# Side-chain substitutions in a minibinder against a DinB-like protein

The target was a DinB-like domain-containing protein from Chloroflexota.

Target sequence: MSLTTRIQAIKDNLNQSQQYLNTILEQVDNRWETPVYSDGAAWNVRQLLIHLSVADKGMLGQIQRIVAGEEGVPEDFDLERYNRRSVEKRETMTVEEARAAIENAHQEILQWLDNIEDESVLDLEGRHGSLNIMTIEQILIIIGNHKRDHAKDIAKALNIE

Starting minibinder: SKEEIRKLYKELAPQKAIIEALAKMIEEFGSGLPKAELKKAKKAVDDLADDYSEAINKAHGID

Folding the sequences together gives this model.
Amino acid sequence: MSLTTRIQAIKDNLNQSQQYLNTILEQVDNRWETPVYSDGAAWNVRQLLIHLSVADKGMLGQIQRIVAGEEGVPEDFDLERYNRRSVEKRETMTVEEARAAIENAHQEILQWLDNIEDESVLDLEGRHGSLNIMTIEQILIIIGNHKRDHAKDIAKALNIE
Amino acid sequence: SKEEIRKLYKELAPQKAIIEALAKMIEEFGSGLPKAELKKAKKAVDDLADDYSEAINKAHGID
Repeated sequence: MSLTTRIQAIKDNLNQSQQYLNTILEQVDNRWETPVYSDGAAWNVRQLLIHLSVADKGMLGQIQRIVAGEEGVPEDFDLERYNRRSVEKRETMTVEEARAAIENAHQEILQWLDNIEDESVLDLEGRHGSLNIMTIEQILIIIGNHKRDHAKDIAKALNIE
Repeated sequence: SKEEIRKLYKELAPQKAIIEALAKMIEEFGSGLPKAELKKAKKAVDDLADDYSEAINKAHGID
């Protein structure tokens, strides 16, 4: 399997997930404060976008730490608390700022992929925020799937087709 | 560094023990509190746990 084929598949998934999210967000029609979840964190659309901006950049940071020879997140990392707290700390972040941050993180991840010299880096393992040991390739796939899943939740909450 | 992180865990161990003890007290005795006071107690413990987690995360380069 060539380097360009493996990386291109990852980039395609990331781009498709970003495009899907943007397609949904174009249809939100000012309903940014509408709740997406009725239990758990109970985030509205704006808060969910803030979460996505933090999560994508955070997972890139995890990847970079693994490349540097670190284990990923600490063994006692509390993902649920981190997600809740990271959104709470950014309560004043606007939708415009959150969308820009999501797009910026997306471009940073694509640039990181473009700068890979040896695809074996994709096989390096570390602790993901879920505390599961994963390869960098698996974490990159999670970035796309996680974004797509949240976009589907927005679509459901707002009755977007 | 790994050594700086180990030192931080040692320094914060008493605070983590206090957080755990308070959470356990709320679990065991919280039913005897008015609903509003239970909510305030849980929030206070949660705030302490937030501070602990943020200190540990910061030492690991997690923003």

All structures and binding outcomes described here were computed rather than measured.

## Helix 2, the terminal loop and Y9

The N57Y and G61A variant was predicted to bind far worse than the starting design, which remained the current lead. Binder N57, on helix 2, had rested against target F77, and G61, in the terminal loop, had made a backbone hydrogen bond to target R65. The variant could not be placed reliably. Tyrosine may have been too bulky, or the loop may have needed glycine's flexibility.

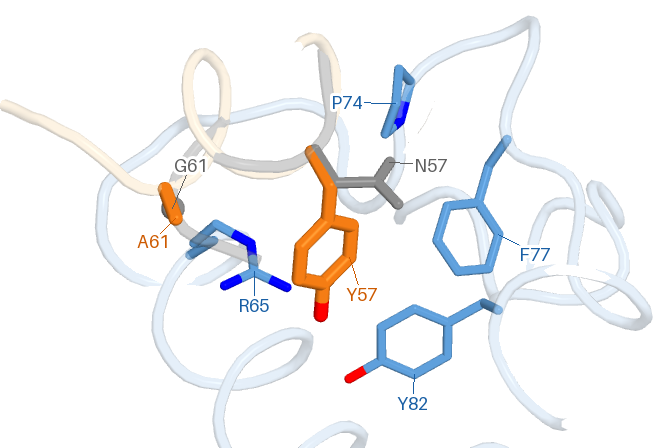
N57Y and G61A, laid onto the earlier pose near target R65, P74, F77 and Y82, with old side chains gray, new ones orange and target residues blue. In every panel, a dashed line is a polar contact in that particular model; the text follows the consensus of the predictions, so the two can differ.

Given Y9Q and D63H, the model expected greatly diminished binding. Binder Y9, on helix 1, had hydrogen-bonded to target D76, and the backbone of terminal D63 to target Y82. No dependable complex emerged to show whether losing the ring or the acid mattered more.

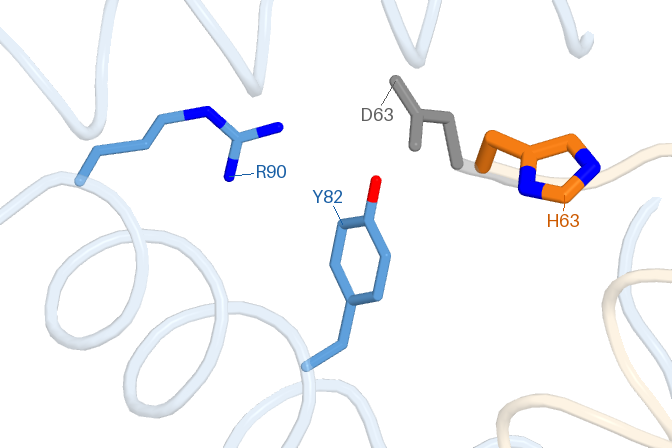
D63H with target Y82 and R90.

For A49R and E54H, both on helix 2, predicted binding went down. Binder A49 had grazed target R81, while E54 had formed a salt bridge with target R85. The new arrangement was uncertain, but adding a positive charge and removing a negative one plausibly suited these arginines poorly.

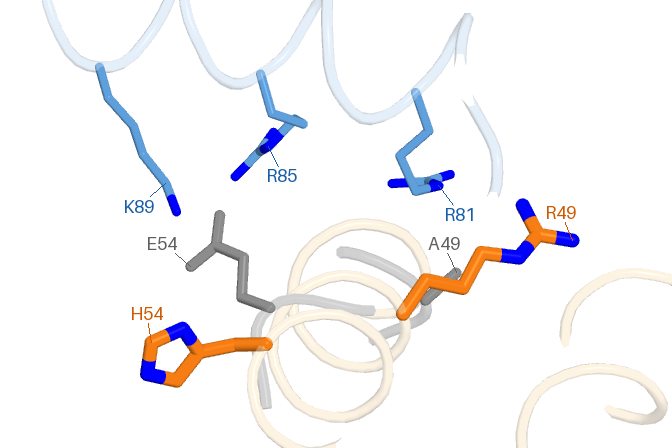
A49R and E54H with target R81, R85 and K89.

The sequence containing Y9K, D46T, S53N and A55E was predicted to bind much more loosely, with no trustworthy placement. Besides the Y9 hydrogen bond, it gave up binder D46, whose salt bridges to target R81 and R84 neutral threonine could not reproduce. Binder S53 had only brushed R81, and A55 had lacked a stable partner.

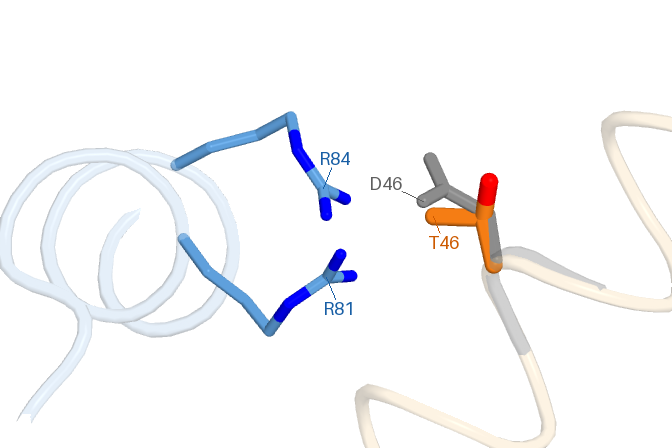
D46T, laid onto the earlier pose, with target R81 and R84.

With Y9K, M25Q, Y52L and H60R, modelled binding deteriorated sharply against the current lead. Binder Y9 and, faintly, Y52 had met target D76, H60 had leaned on target P74, and M25 had made no lasting contact. These rings were removed together and the complex was unresolved, so no single cause could be identified.

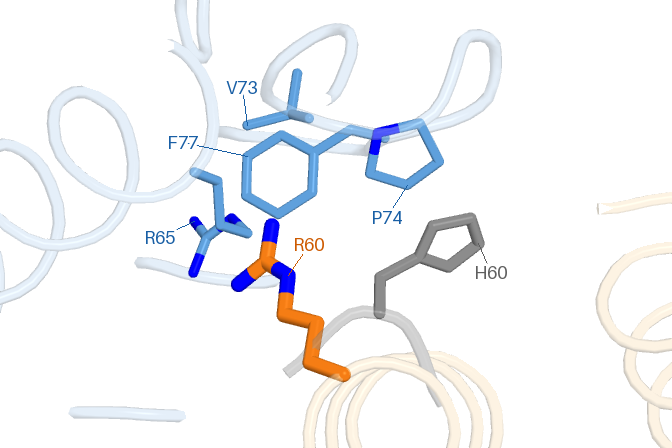
H60R, laid onto the earlier pose, with target R65, V73, P74 and F77.

The L12V and D46T variant was expected to bind much worse, and its position on the target was unclear. Binder L12, on helix 1, had no regular target partner, which made the loss of D46's salt bridges the likelier explanation, although valine could also have disturbed the helix.

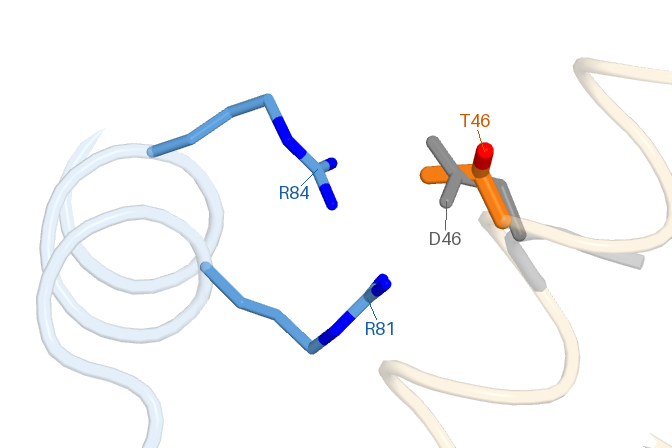
D46T, laid onto the earlier pose, with target R81 and R84.

Given A49L and D63L, the model expected severely reduced binding and offered no reliable structure. Leucines replaced both the binder's light touch on target R81 and its terminal acid. Since D63 had bonded to target Y82 through its backbone, the old contacts did not readily explain the decline.

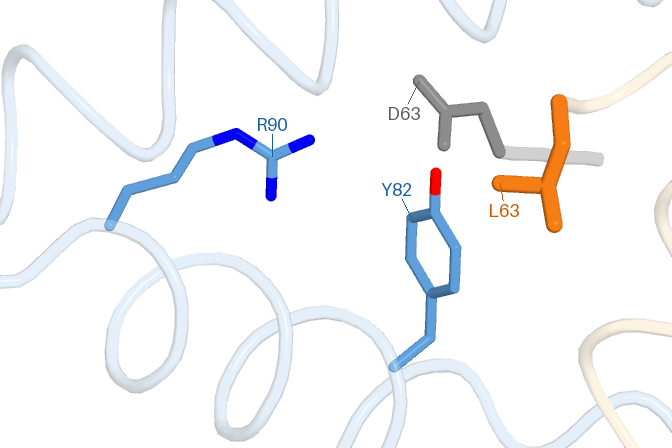
D63L with target Y82 and R90.

For E54Y, N57I, H60E and D63W, predicted binding fell steeply. These binder positions had engaged target R85, F77, P74 and Y82, respectively. With no credible complex, the lost salt bridge, the new charge beside a proline and the bulkier terminus all remained possible causes.

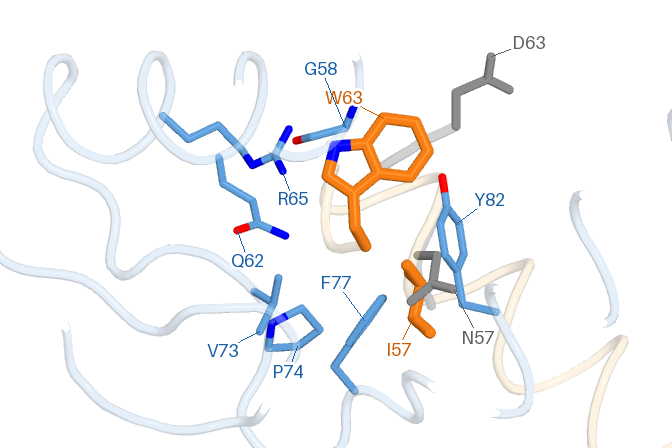
D63W and N57I, laid onto the earlier pose, with target G58, Q62, R65, V73, P74, F77 and Y82.

## Positions facing the target's R81 and P74

The sequence containing A49G and D50S was predicted to bind with roughly unchanged tightness, and was not carried forward. Binder G49 skimmed target R81 as alanine had. On the same helix, S50 exchanged aspartate's salt bridges with target R81 and R84 for a hydrogen bond to R81, while still lying against R85. A small polar side chain therefore seemed adequate there.

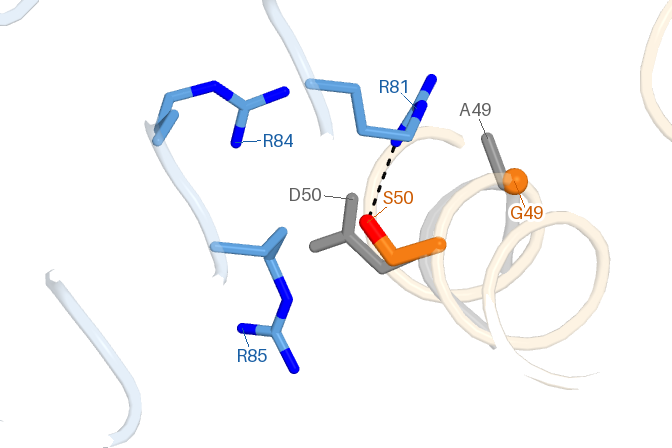
D50S and A49G with target R81, R84 and R85.

With M25L and H60L, modelled binding deteriorated greatly, and the binder found no well-defined placement. Binder M25 had not steadily touched the target, whereas H60 had packed against target P74. Histidine's flat ring may have fitted the proline better than branched leucine, though an effect of M25L could not be excluded.

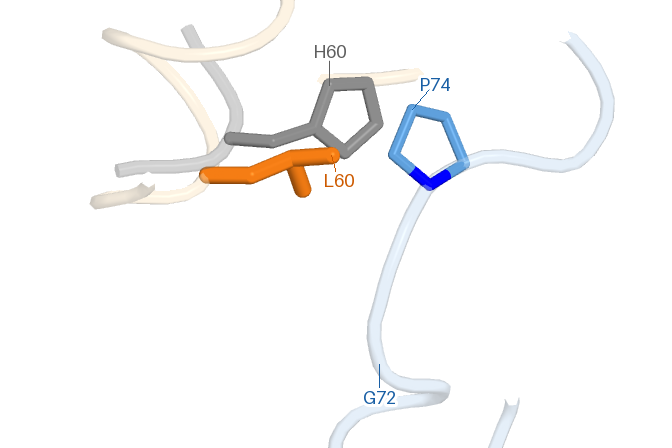
H60L with target G72 and P74.

The G32K and A49W variant was predicted to bind better, and became the current lead. Binder W49 packed against target R81, which alanine had scarcely reached; a broad indole ring can lie along an arginine and interact favorably with its charge. Position 32, on helix 1, had no consistent target contact before or after. Tryptophan was thus the more evident contributor, but lysine might also have stabilized the helix.

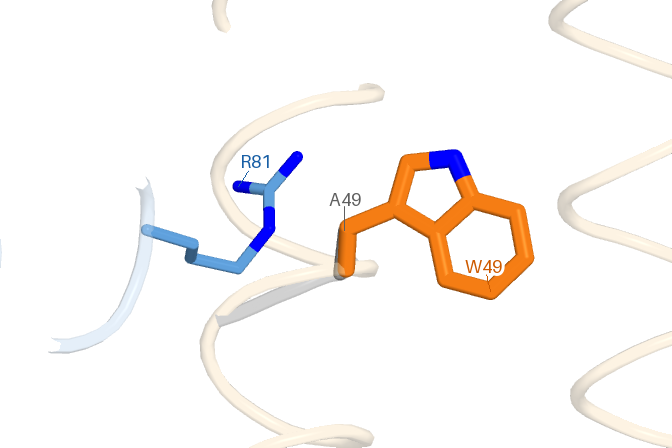
A49W with target R81.

## Contacts with target D76, F77 and Y82

Given Y9K and D63Y, the model expected much weaker binding than for the current lead. Binder K9 lost the hydrogen bond and packing that tyrosine had made with target D76, while Y63 kept the backbone bond to target Y82. Elsewhere, binder K16 paired with D76, I56 packed on target P74 and H60 made a backbone bond to target R65. These gains apparently failed to offset the loss of Y9, of the terminal acid, or of both.

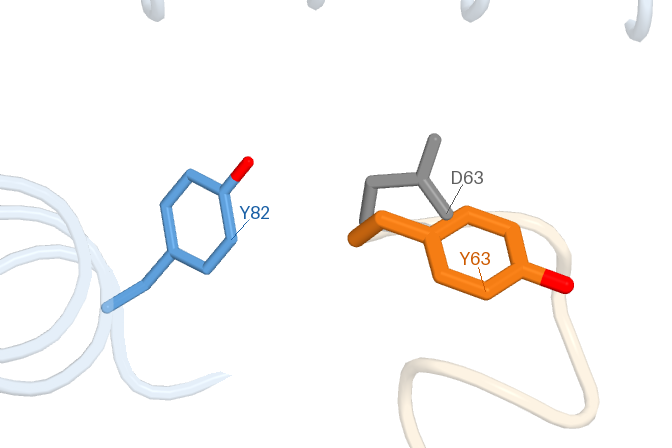
D63Y with target Y82.

For E54Y and I62Y, predicted binding dropped heavily, leaving no reliable complex. Binder E54 had paired with target R85, and I62, in the terminal loop, had nestled among target V73, F77 and Y82. A larger, more polar tyrosine may have crowded this hydrophobic patch, although the salt bridge was removed at the same time.

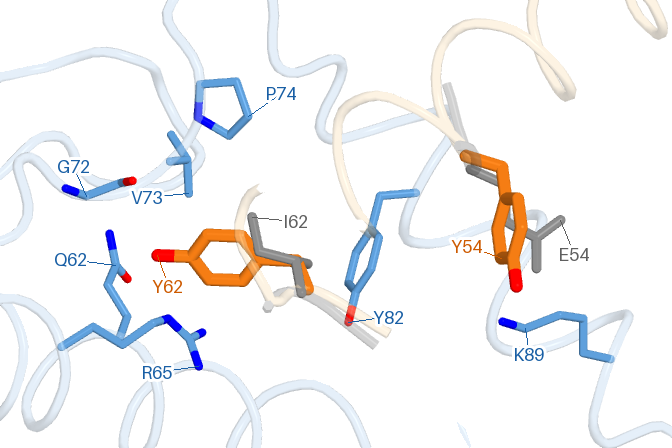
I62Y and E54Y with target Q62, R65, G72, V73, P74, Y82 and K89.

The sequence containing D46L and N57D was predicted to bind far more loosely. Binder L46 packed on target R84 but lost aspartate's salt bridge and backbone bond to target R81. Binder D57 stayed against target F77 and gained a salt bridge to R81. Binder S53 and E54 picked up packing on target R81 and R85, respectively, but W49 and D50 lost their hold on R81. The new charge pair may have drawn this arginine away from better partners.

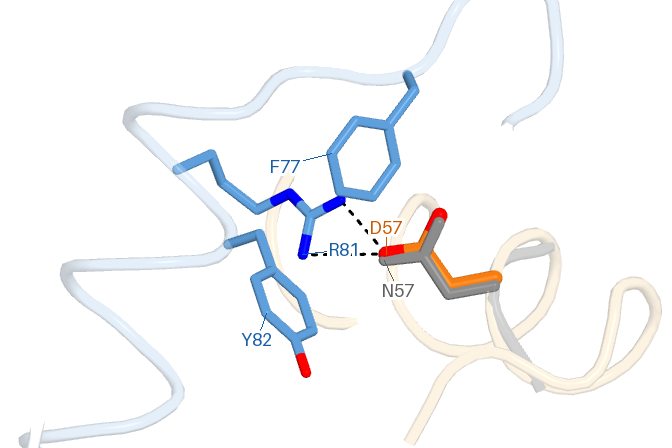
N57D with target F77, R81 and Y82.

## Helix 2 and the target's basic surface

With D50Y and N57M, modelled binding deteriorated markedly, and the arrangement became uncertain. Binder D50 had bridged target R81 and R84 and packed on R85, despite lying near the like-charged target E88; N57 had rested on target F77. Because serine had been tolerated at position 50, tyrosine's bulk or the methionine seemed likelier causes than the lost charge.

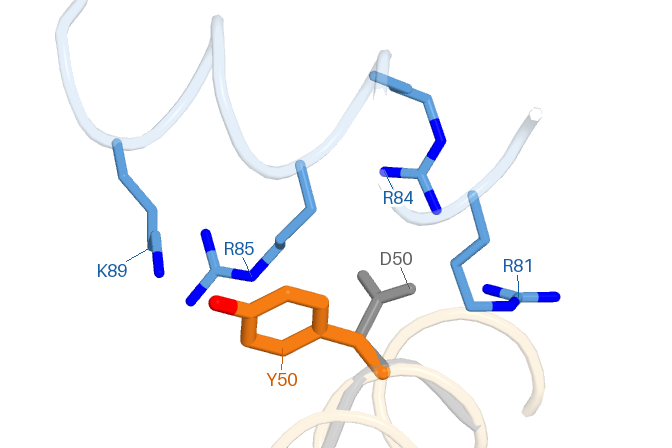
D50Y, laid onto the earlier pose, with target R81, R84, R85 and K89.

The Y9S, D46E, S53G and D63N variant was expected to bind far worse, and could not be positioned with confidence. It removed the binder's ring at target D76, lengthened the acid paired with target R81, put flexible glycine into helix 2 and neutralized the side chain of the residue bonded to target Y82. Keeping a negative charge at position 46 was insufficient amid these changes.

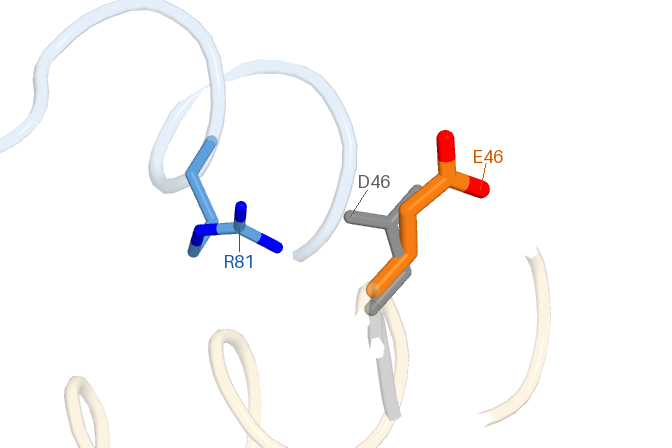
D46E, laid onto the earlier pose, with target R81.

Given D47E and A55P, the model expected improved binding, and this design became the current lead. Neither helix 2 position had held a steady contact; afterwards E47 just reached target R85, and P55 still had none. Binder K16 gained a salt bridge with target D76, and D46 settled against target R85, close to the like-charged E88. Binder D46 and D50 lost their bonds to target R81. Proline usually distorts a helix and might have shifted this one, but the contacts did not clearly explain the gain.

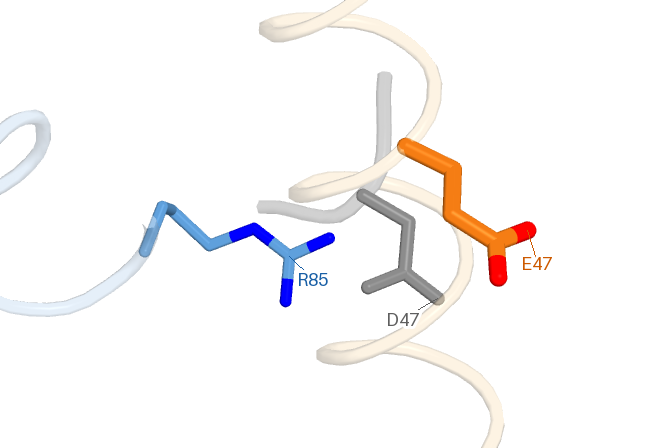
D47E with target R85.

For K10E, E11K, S53D and D63E, predicted binding went up, and all were carried forward. Binder D53 formed a salt bridge with target R81, where serine had lacked a stable contact, and D46 gained one with target R85. Binder E63 made a backbone hydrogen bond to target Y82, which D63 had only grazed in the preceding lead. Positions 10 and 11, on helix 1, remained without regular partners. Restoring an acidic partner for R81 was a plausible benefit, though no substitution was tested alone.

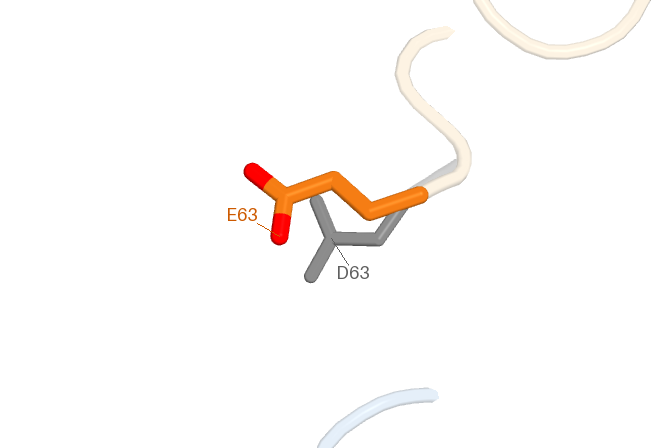
D63E, with no target residue close enough to be drawn.

## What the target wanted from a binder

This last design was the best overall, with a confidently modelled interface and far better predicted binding than the start. It carried K10E, E11K, G32K, D47E, A49W, S53D, A55P and D63E.

Final sequence: SKEEIRKLYEKLAPQKAIIEALAKMIEEFGSKLPKAELKKAKKAVDELWDDYDEPINKAHGIE

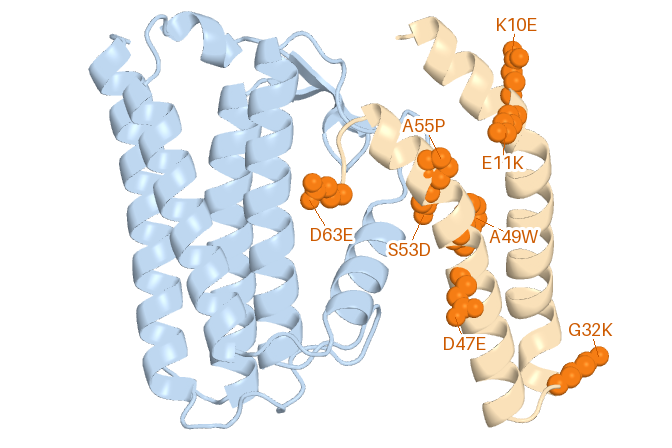
The final complex, with the target pale blue, the binder pale orange and side chains that differ from the start as orange spheres.

The predictions favored acids along helix 2, facing the target's basic helix. In the final model, binder D46 paired with target R84 and R85, D50 with R85 and K89, and D53 with R81, against which W49 also packed. Position 50 appeared to accept a small neutral side chain as well.

At the target's loop, the predictions favored hydrogen-bonding aromatics and positive charges: binder Y9, Y52 and K16 converged on target D76, Y9 also bonded to the backbone of target E75, and K2 paired with target E71. Binder I56, H60 and I62 covered target P74, with aliphatic I62 also reaching V73, F77 and Y82. Backbone hydrogen bonds tied binder H60 and G61 to target R65, and E63 to target Y82.

The predictions disfavored every design that replaced binder Y9, D46, E54, N57, H60, G61 or I62, placed tyrosine at position 50, or left position 63 without an acidic side chain. Because substitutions always came in combination, these were changes to treat with caution, and none was shown to be harmful on its own.